# Side-chain changes in an antibody against a staphylococcal GRAM domain-containing protein

A lone aspartate sits among the lysines, arginines and aromatic rings of this binding site, its only acidic residue. The target is a GRAM domain-containing protein from Staphylococcus, possibly just one domain of it, and the binder is an antibody Fv.

Target sequence: MEITTNCSLKTFIYRRVSVPGSLTLTNHHLTFASFSLTNSPLNIQIPLEDIKKVKLKKGIFIKSLGIFYNNDWYVFKYFQDDNYNKIYNHLNQKQK

Starting design: VH: QVQLVQSGAEVKKPGASVKVSCKASGYTLTRFAIHWVRQAPGQGLEWVGWIAFVNGDTFYAQKFRGRVTMTRDTSISTAYMELSRLRSDDTAVYYCARERSIFDSGALAYWGRGTLVTVSS VL: QAVLTQPPSVSGAPGQRVTISCTGSSSLFEDDEGLHWYQQLPGTAPKLLIYGGDIRRSGVPDRFSGSKSGTSASLAITGLQAEDEADYYCQSVDESSDDEVFGGGTQLTVL

Every structure and binding outcome here is a prediction from a computer model of the interface, and none has been measured. Antibody residues carry H: or L: for the heavy or light chain and are numbered sequentially along each chain. Target residues, such as that aspartate, D72, have no prefix. Each trial changes the reference, meaning the best design so far, beginning with the starting design.

## Trial 1: H:D104I

H:D104, in the CDR-H3 loop, holds its negative charge close to that of D72. Replacing it with isoleucine is expected to enhance affinity.

The new side chain rests against D72 and W73, while H:R100 gains contact with N71 and H:F103 with D72. Relief of charge repulsion probably helps, as may the added nonpolar surface. H:D104I is carried forward in the reference.

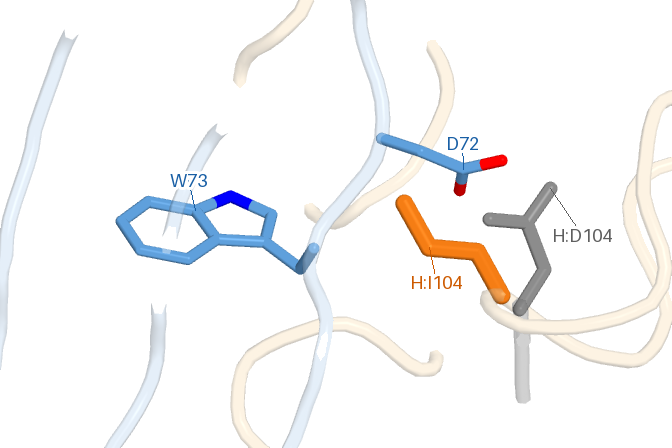
H:D104I beside D72 and W73, with the old side chain in gray, the new one in orange and target residues in blue. In every panel, a dashed line is a polar contact in that particular model; the text follows the consensus of the predictions, so the two can differ.

## Trial 2: H:S101G

In the same loop, H:S101 forms a hydrogen bond with D72. When glycine takes its place, predicted binding is much weaker.

The model finds no reliable arrangement for the complex, so there are no new contacts to interpret. Losing the hydroxyl is a plausible cause, and glycine may also loosen the loop.

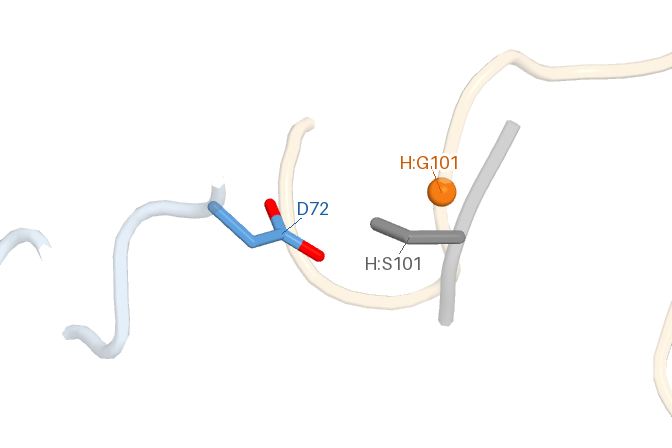
The H:S101G position with target residue D72.

## Trial 3: H:S101K

Lysine puts a long, positively charged side chain in place of the serine that bonds to D72. The change is computed to be unfavorable.

H:K101 makes a salt bridge with D72 and a hydrogen bond to the N70 backbone, but the antibody shifts and H:I102 loses its backbone hydrogen bond to T11. Accommodating the extra length appears to cost more than the charge pair returns.

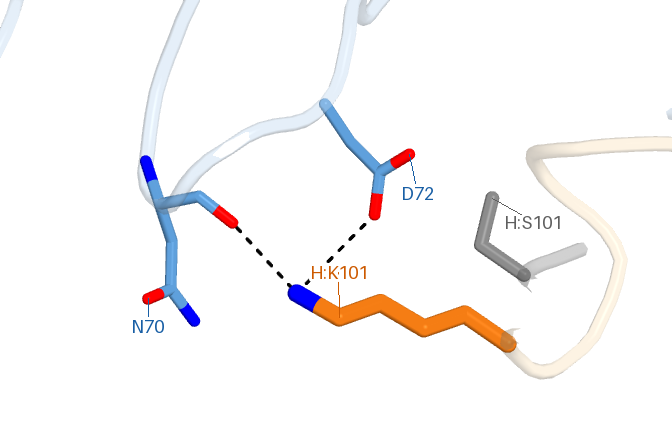
H:S101K alongside N70 and D72.

## Trial 4: H:S101A

Alanine stays close to the size of H:S101 while lacking the hydroxyl that engages D72. Predicted binding is sharply reduced.

As with glycine, no dependable pose emerges. Since alanine does not share glycine's flexibility, the missing hydrogen bond becomes the likelier explanation for both. Lysine, which keeps a polar link to D72, does less harm. Serine stays.

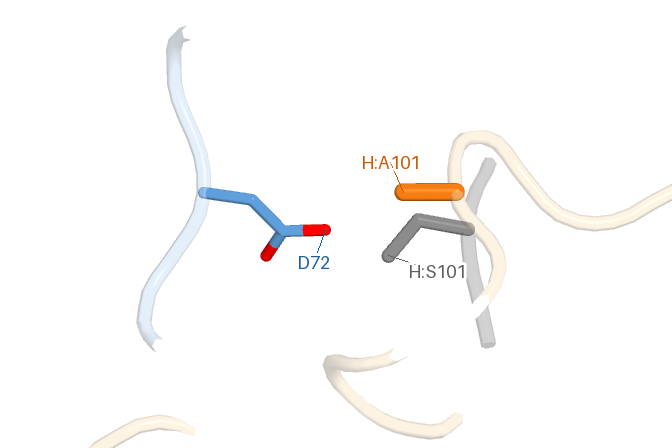
H:S101A shown with D72.

## Trial 5: L:I55W

L:I55, in CDR-L2, lies against the ring of F68. A tryptophan here is expected to reduce affinity greatly.

The antibody adopts a different pose, with the indole touching K55, K57 and W73. Some contacts form elsewhere, but H:R31 leaves P41 and H:I102 loses its bond to T11. The ring is probably too bulky for the space beside F68.

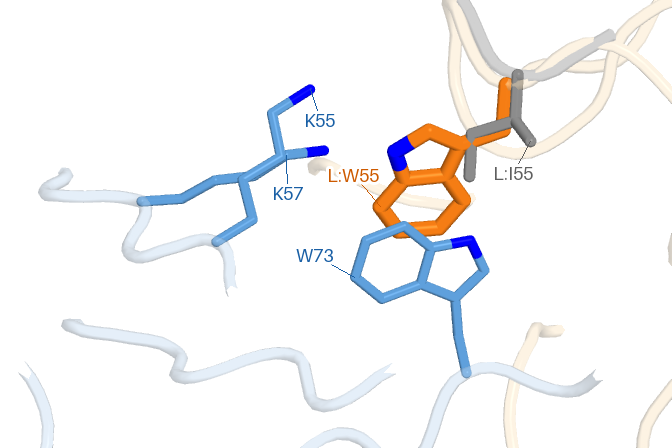
L:I55W with K55, K57 and W73, the old binder superimposed on the new pose.

## Trial 6: L:Y51Q

The framework residue L:Y51 forms a hydrogen bond with the backbone of N71. Exchanging it for glutamine, another hydrogen-bond donor, is computed to be strongly unfavorable.

The model cannot place this variant with confidence. Glutamine is shorter and more flexible than tyrosine, so it may fail to present a donor at the same spot.

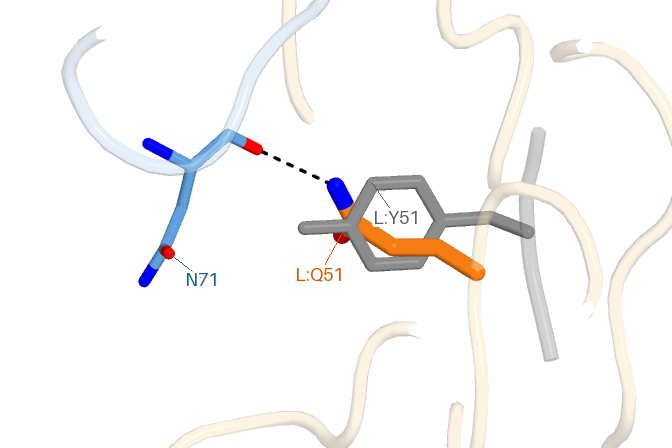
L:Y51Q and target residue N71.

## Trial 7: H:I102F

H:I102, in CDR-H3, uses its backbone to hydrogen-bond with T11 and F12, while its side chain touches I13. With phenylalanine here, predicted binding is essentially unchanged.

The ring reaches F12, I13, P41 and L42. The backbone bond to F12 survives, but the one to T11 disappears, perhaps offsetting the broader packing. The reference keeps isoleucine.

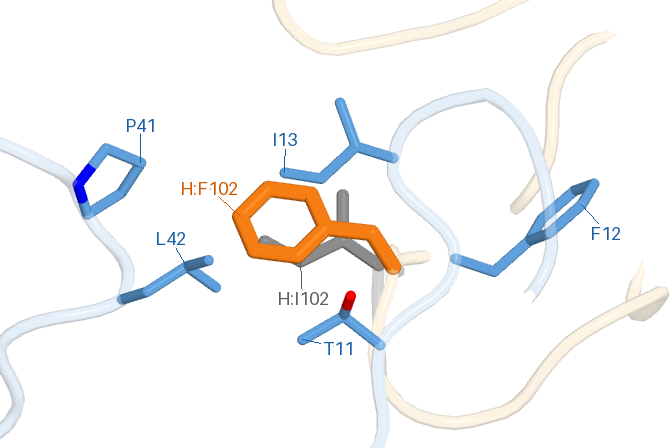
H:I102F among T11, F12, I13, P41 and L42.

## Trial 8: L:Y51L

Leucine offers a purely nonpolar substitute for L:Y51, the tyrosine bonded to the N71 backbone. Predicted binding is far weaker than for the reference.

L:L51 makes no persistent contact with the target, although L:I55 now touches W73. Together with the glutamine result, this suggests that the position needs both reach and a donor, which tyrosine supplies through a hydroxyl on a rigid ring.

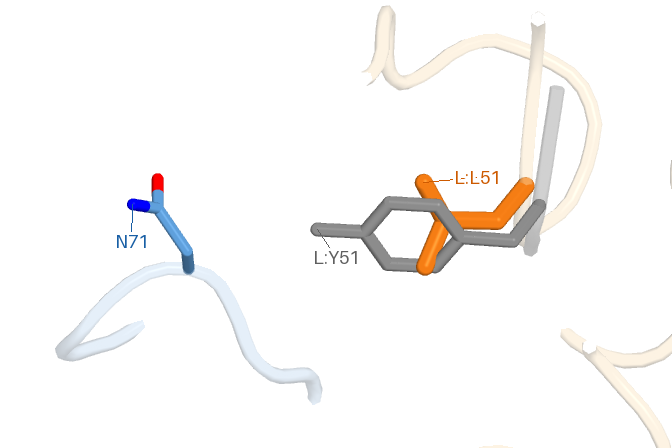
L:Y51L shown with N71.

## Trial 9: L:E33D

In the reference, L:E33 of CDR-L1 forms salt bridges with K10 and K55 and leans on W73. Aspartate carries the same charge on a side chain one methylene shorter. The change is expected to reduce affinity substantially.

Only the bridge to K10 remains. Glutamate's length seems to be what brings K55 and W73 within range, so even a conservative substitution can remove much of a residue's role.

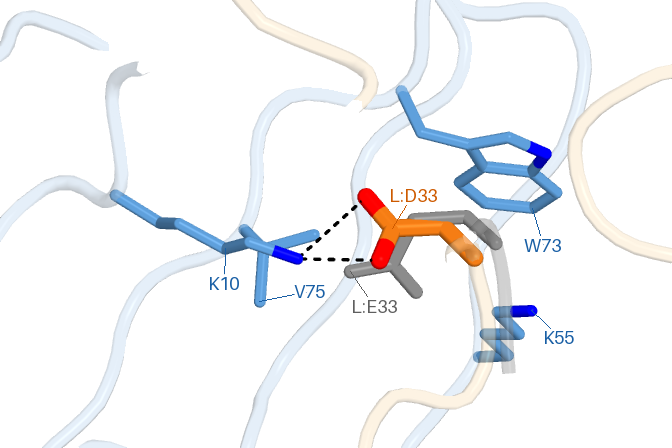
L:E33D with K10, K55, W73 and V75.

## Trial 10: H:I102L

H:I102, which touches I13 and bonds through its backbone to T11 and F12, now becomes its isomer leucine. Computed affinity stays about level.

Leucine preserves those bonds and contacts I13 and P41. The position appears tolerant of hydrophobic shape, perhaps because every version tested retains the backbone pairing with F12. The reference stays as it is.

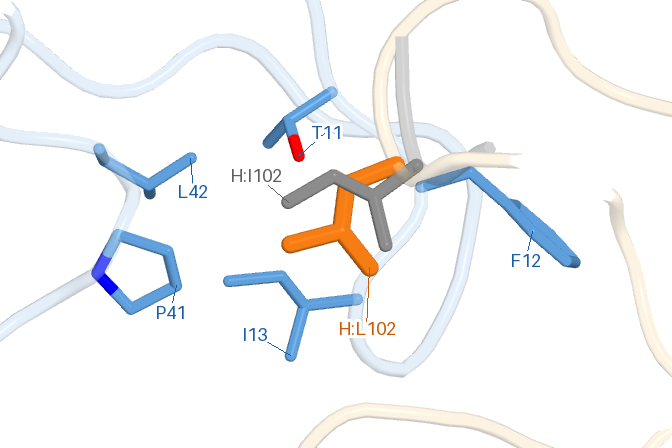
H:I102L amid T11, F12, I13, P41 and L42.

## Trial 11: H:S105R

H:S105, in CDR-H3, is hydrogen-bonded to R16 in the reference. On changing it to arginine, predicted binding is improved.

H:R105 lies against F12, while H:W50 and H:E99 lose contact with that ring and H:R31 gains contact with I13. Arginine's long chain and flat, charged tip suit aromatic surfaces, which may outweigh the lost hydrogen bond and the nearby positive charge of R16. H:S105R joins H:D104I in the reference.

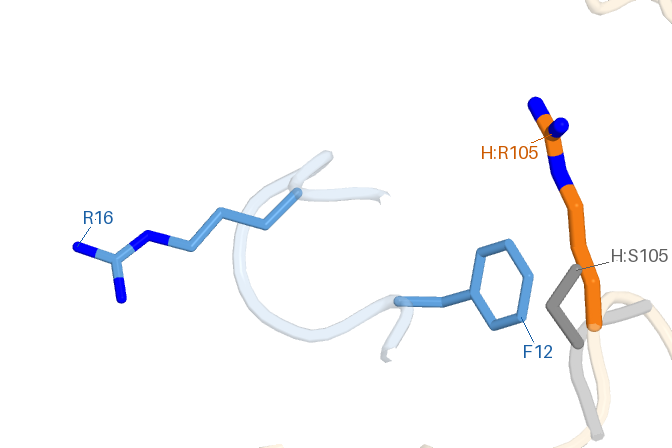
H:S105R next to F12 and R16.

## Trial 12: L:D31S

L:D31, in CDR-L1, forms a salt bridge with K10. Substituting a neutral, polar serine is computed to be unfavorable.

The serine only grazes K57. Despite new contacts elsewhere, including a bridge between L:D54 and K53, the neighboring L:D32 and L:E33 lose their bridges to K57 and K55, respectively. The aspartate may help align this whole acidic stretch with the lysines.

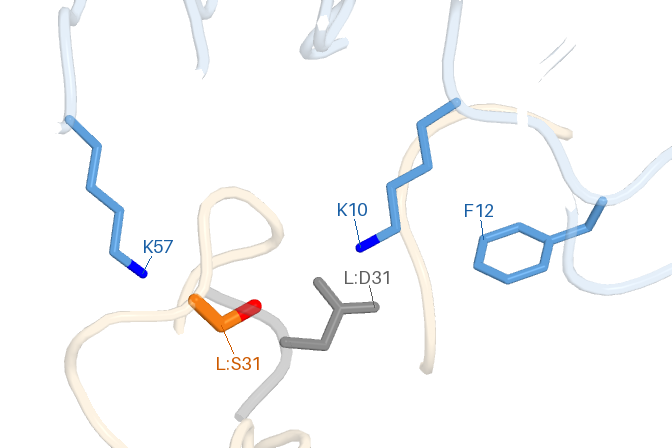
L:D31S with K10, F12 and K57.

## Trial 13: L:D31G

Glycine removes the L:D31 side chain that pairs with K10. Predicted binding is reduced.

The position has no lasting target contact, and L:E33 lets go of K55 and W73. Because serine and glycine both disturb their neighbors, the missing carboxylate is a likelier cause than flexibility alone. Aspartate is retained.

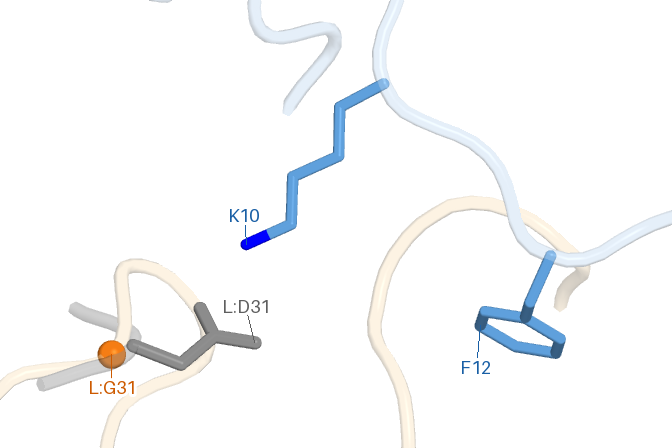
L:D31G shown with K10 and F12.

## Trial 14: H:F103L

H:F103, in CDR-H3, nestles among L9, L42, I44, D72 and Y74. Trading it for the smaller leucine is expected to enhance affinity.

Leucine keeps L9, D72 and Y74 and gives up L42 and I44. Meanwhile CDR-H2 engages Y14, with H:W50 and H:A52 against the ring and H:N55 making a hydrogen bond. The smaller residue may let the heavy chain settle more closely, so the benefit could arise away from the change itself. H:F103L enters the reference.

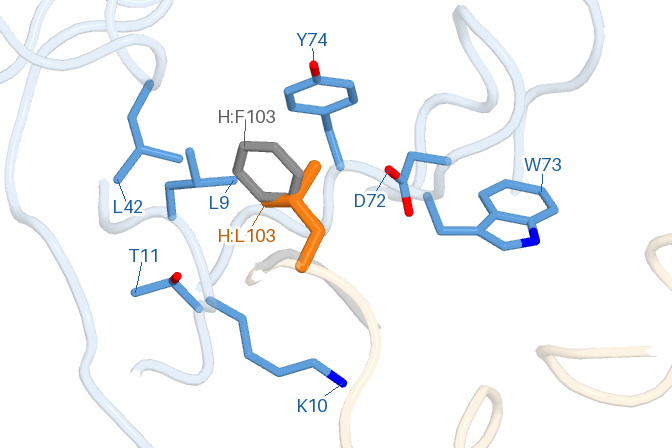
H:F103L surrounded by L9, K10, T11, L42, D72, W73 and Y74.

## Trial 15: H:R100L

H:R100, also in CDR-H3, lies along N71, hydrogen-bonds to its backbone and forms a salt bridge with D72. With leucine in its place, predicted binding is weaker.

H:L100 finds no stable partner, and the bond between H:N55 and Y14 is lost too. Leucine has neither charge nor side-chain donors, which probably leaves this polar patch less well satisfied. Arginine stays.

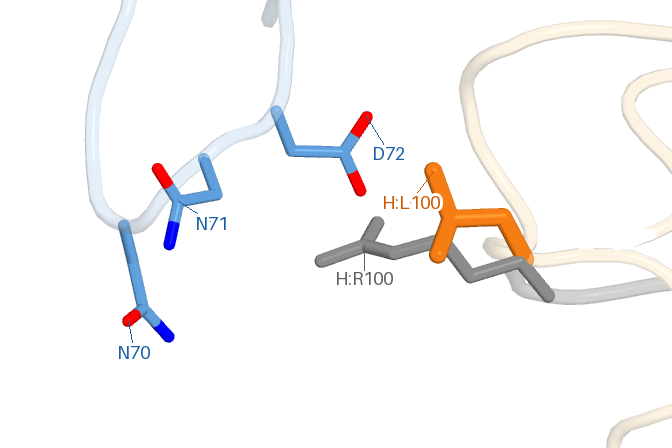
H:R100L with N70, N71 and D72.

## The design with H:F103L, H:D104I and H:S105R

The variant from trial 14 ranks best overall. Its predicted binding is much stronger than that of the starting design, though confidence in the modelled interface is only moderate.

Final design: VH: QVQLVQSGAEVKKPGASVKVSCKASGYTLTRFAIHWVRQAPGQGLEWVGWIAFVNGDTFYAQKFRGRVTMTRDTSISTAYMELSRLRSDDTAVYYCARERSILIRGALAYWGRGTLVTVSS VL: QAVLTQPPSVSGAPGQRVTISCTGSSSLFEDDEGLHWYQQLPGTAPKLLIYGGDIRRSGVPDRFSGSKSGTSASLAITGLQAEDEADYYCQSVDESSDDEVFGGGTQLTVL

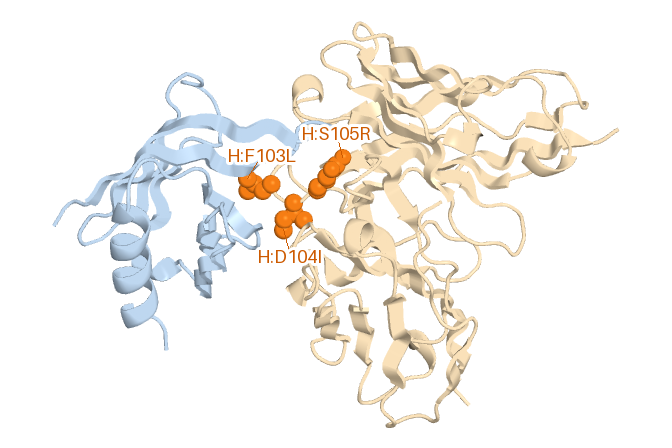
The whole final complex, with the target in pale blue, the binder in pale orange and side chains that differ from the start as orange spheres.

## What this target wants from a binder

Around N71 and D72, the predictions favor precisely placed polar groups: arginine at H:100, a small hydroxyl at H:101 and tyrosine at L:51. They also prefer isoleucine to aspartate at H:104. That isoleucine is not among the final model's contacts, so removing the charge may be its main contribution.

On the hydrophobic surface, they favor leucine over phenylalanine at H:103, accompanied by CDR-H2 contact with Y14, and arginine at H:105 against F12. H:102 pairs with the F12 backbone and accepts isoleucine, leucine or phenylalanine. Facing K10, K55 and K57, the preference is for an acidic CDR-L1, with aspartate at L:31 and the longer glutamate at L:33.

The predictions argue against placing negative charge beside D72, stripping away the donors that meet N71 and D72, neutralizing L:D31 or shortening L:E33. They also disfavor lysine at H:101 and tryptophan at L:55, larger residues that make new contacts but displace the antibody.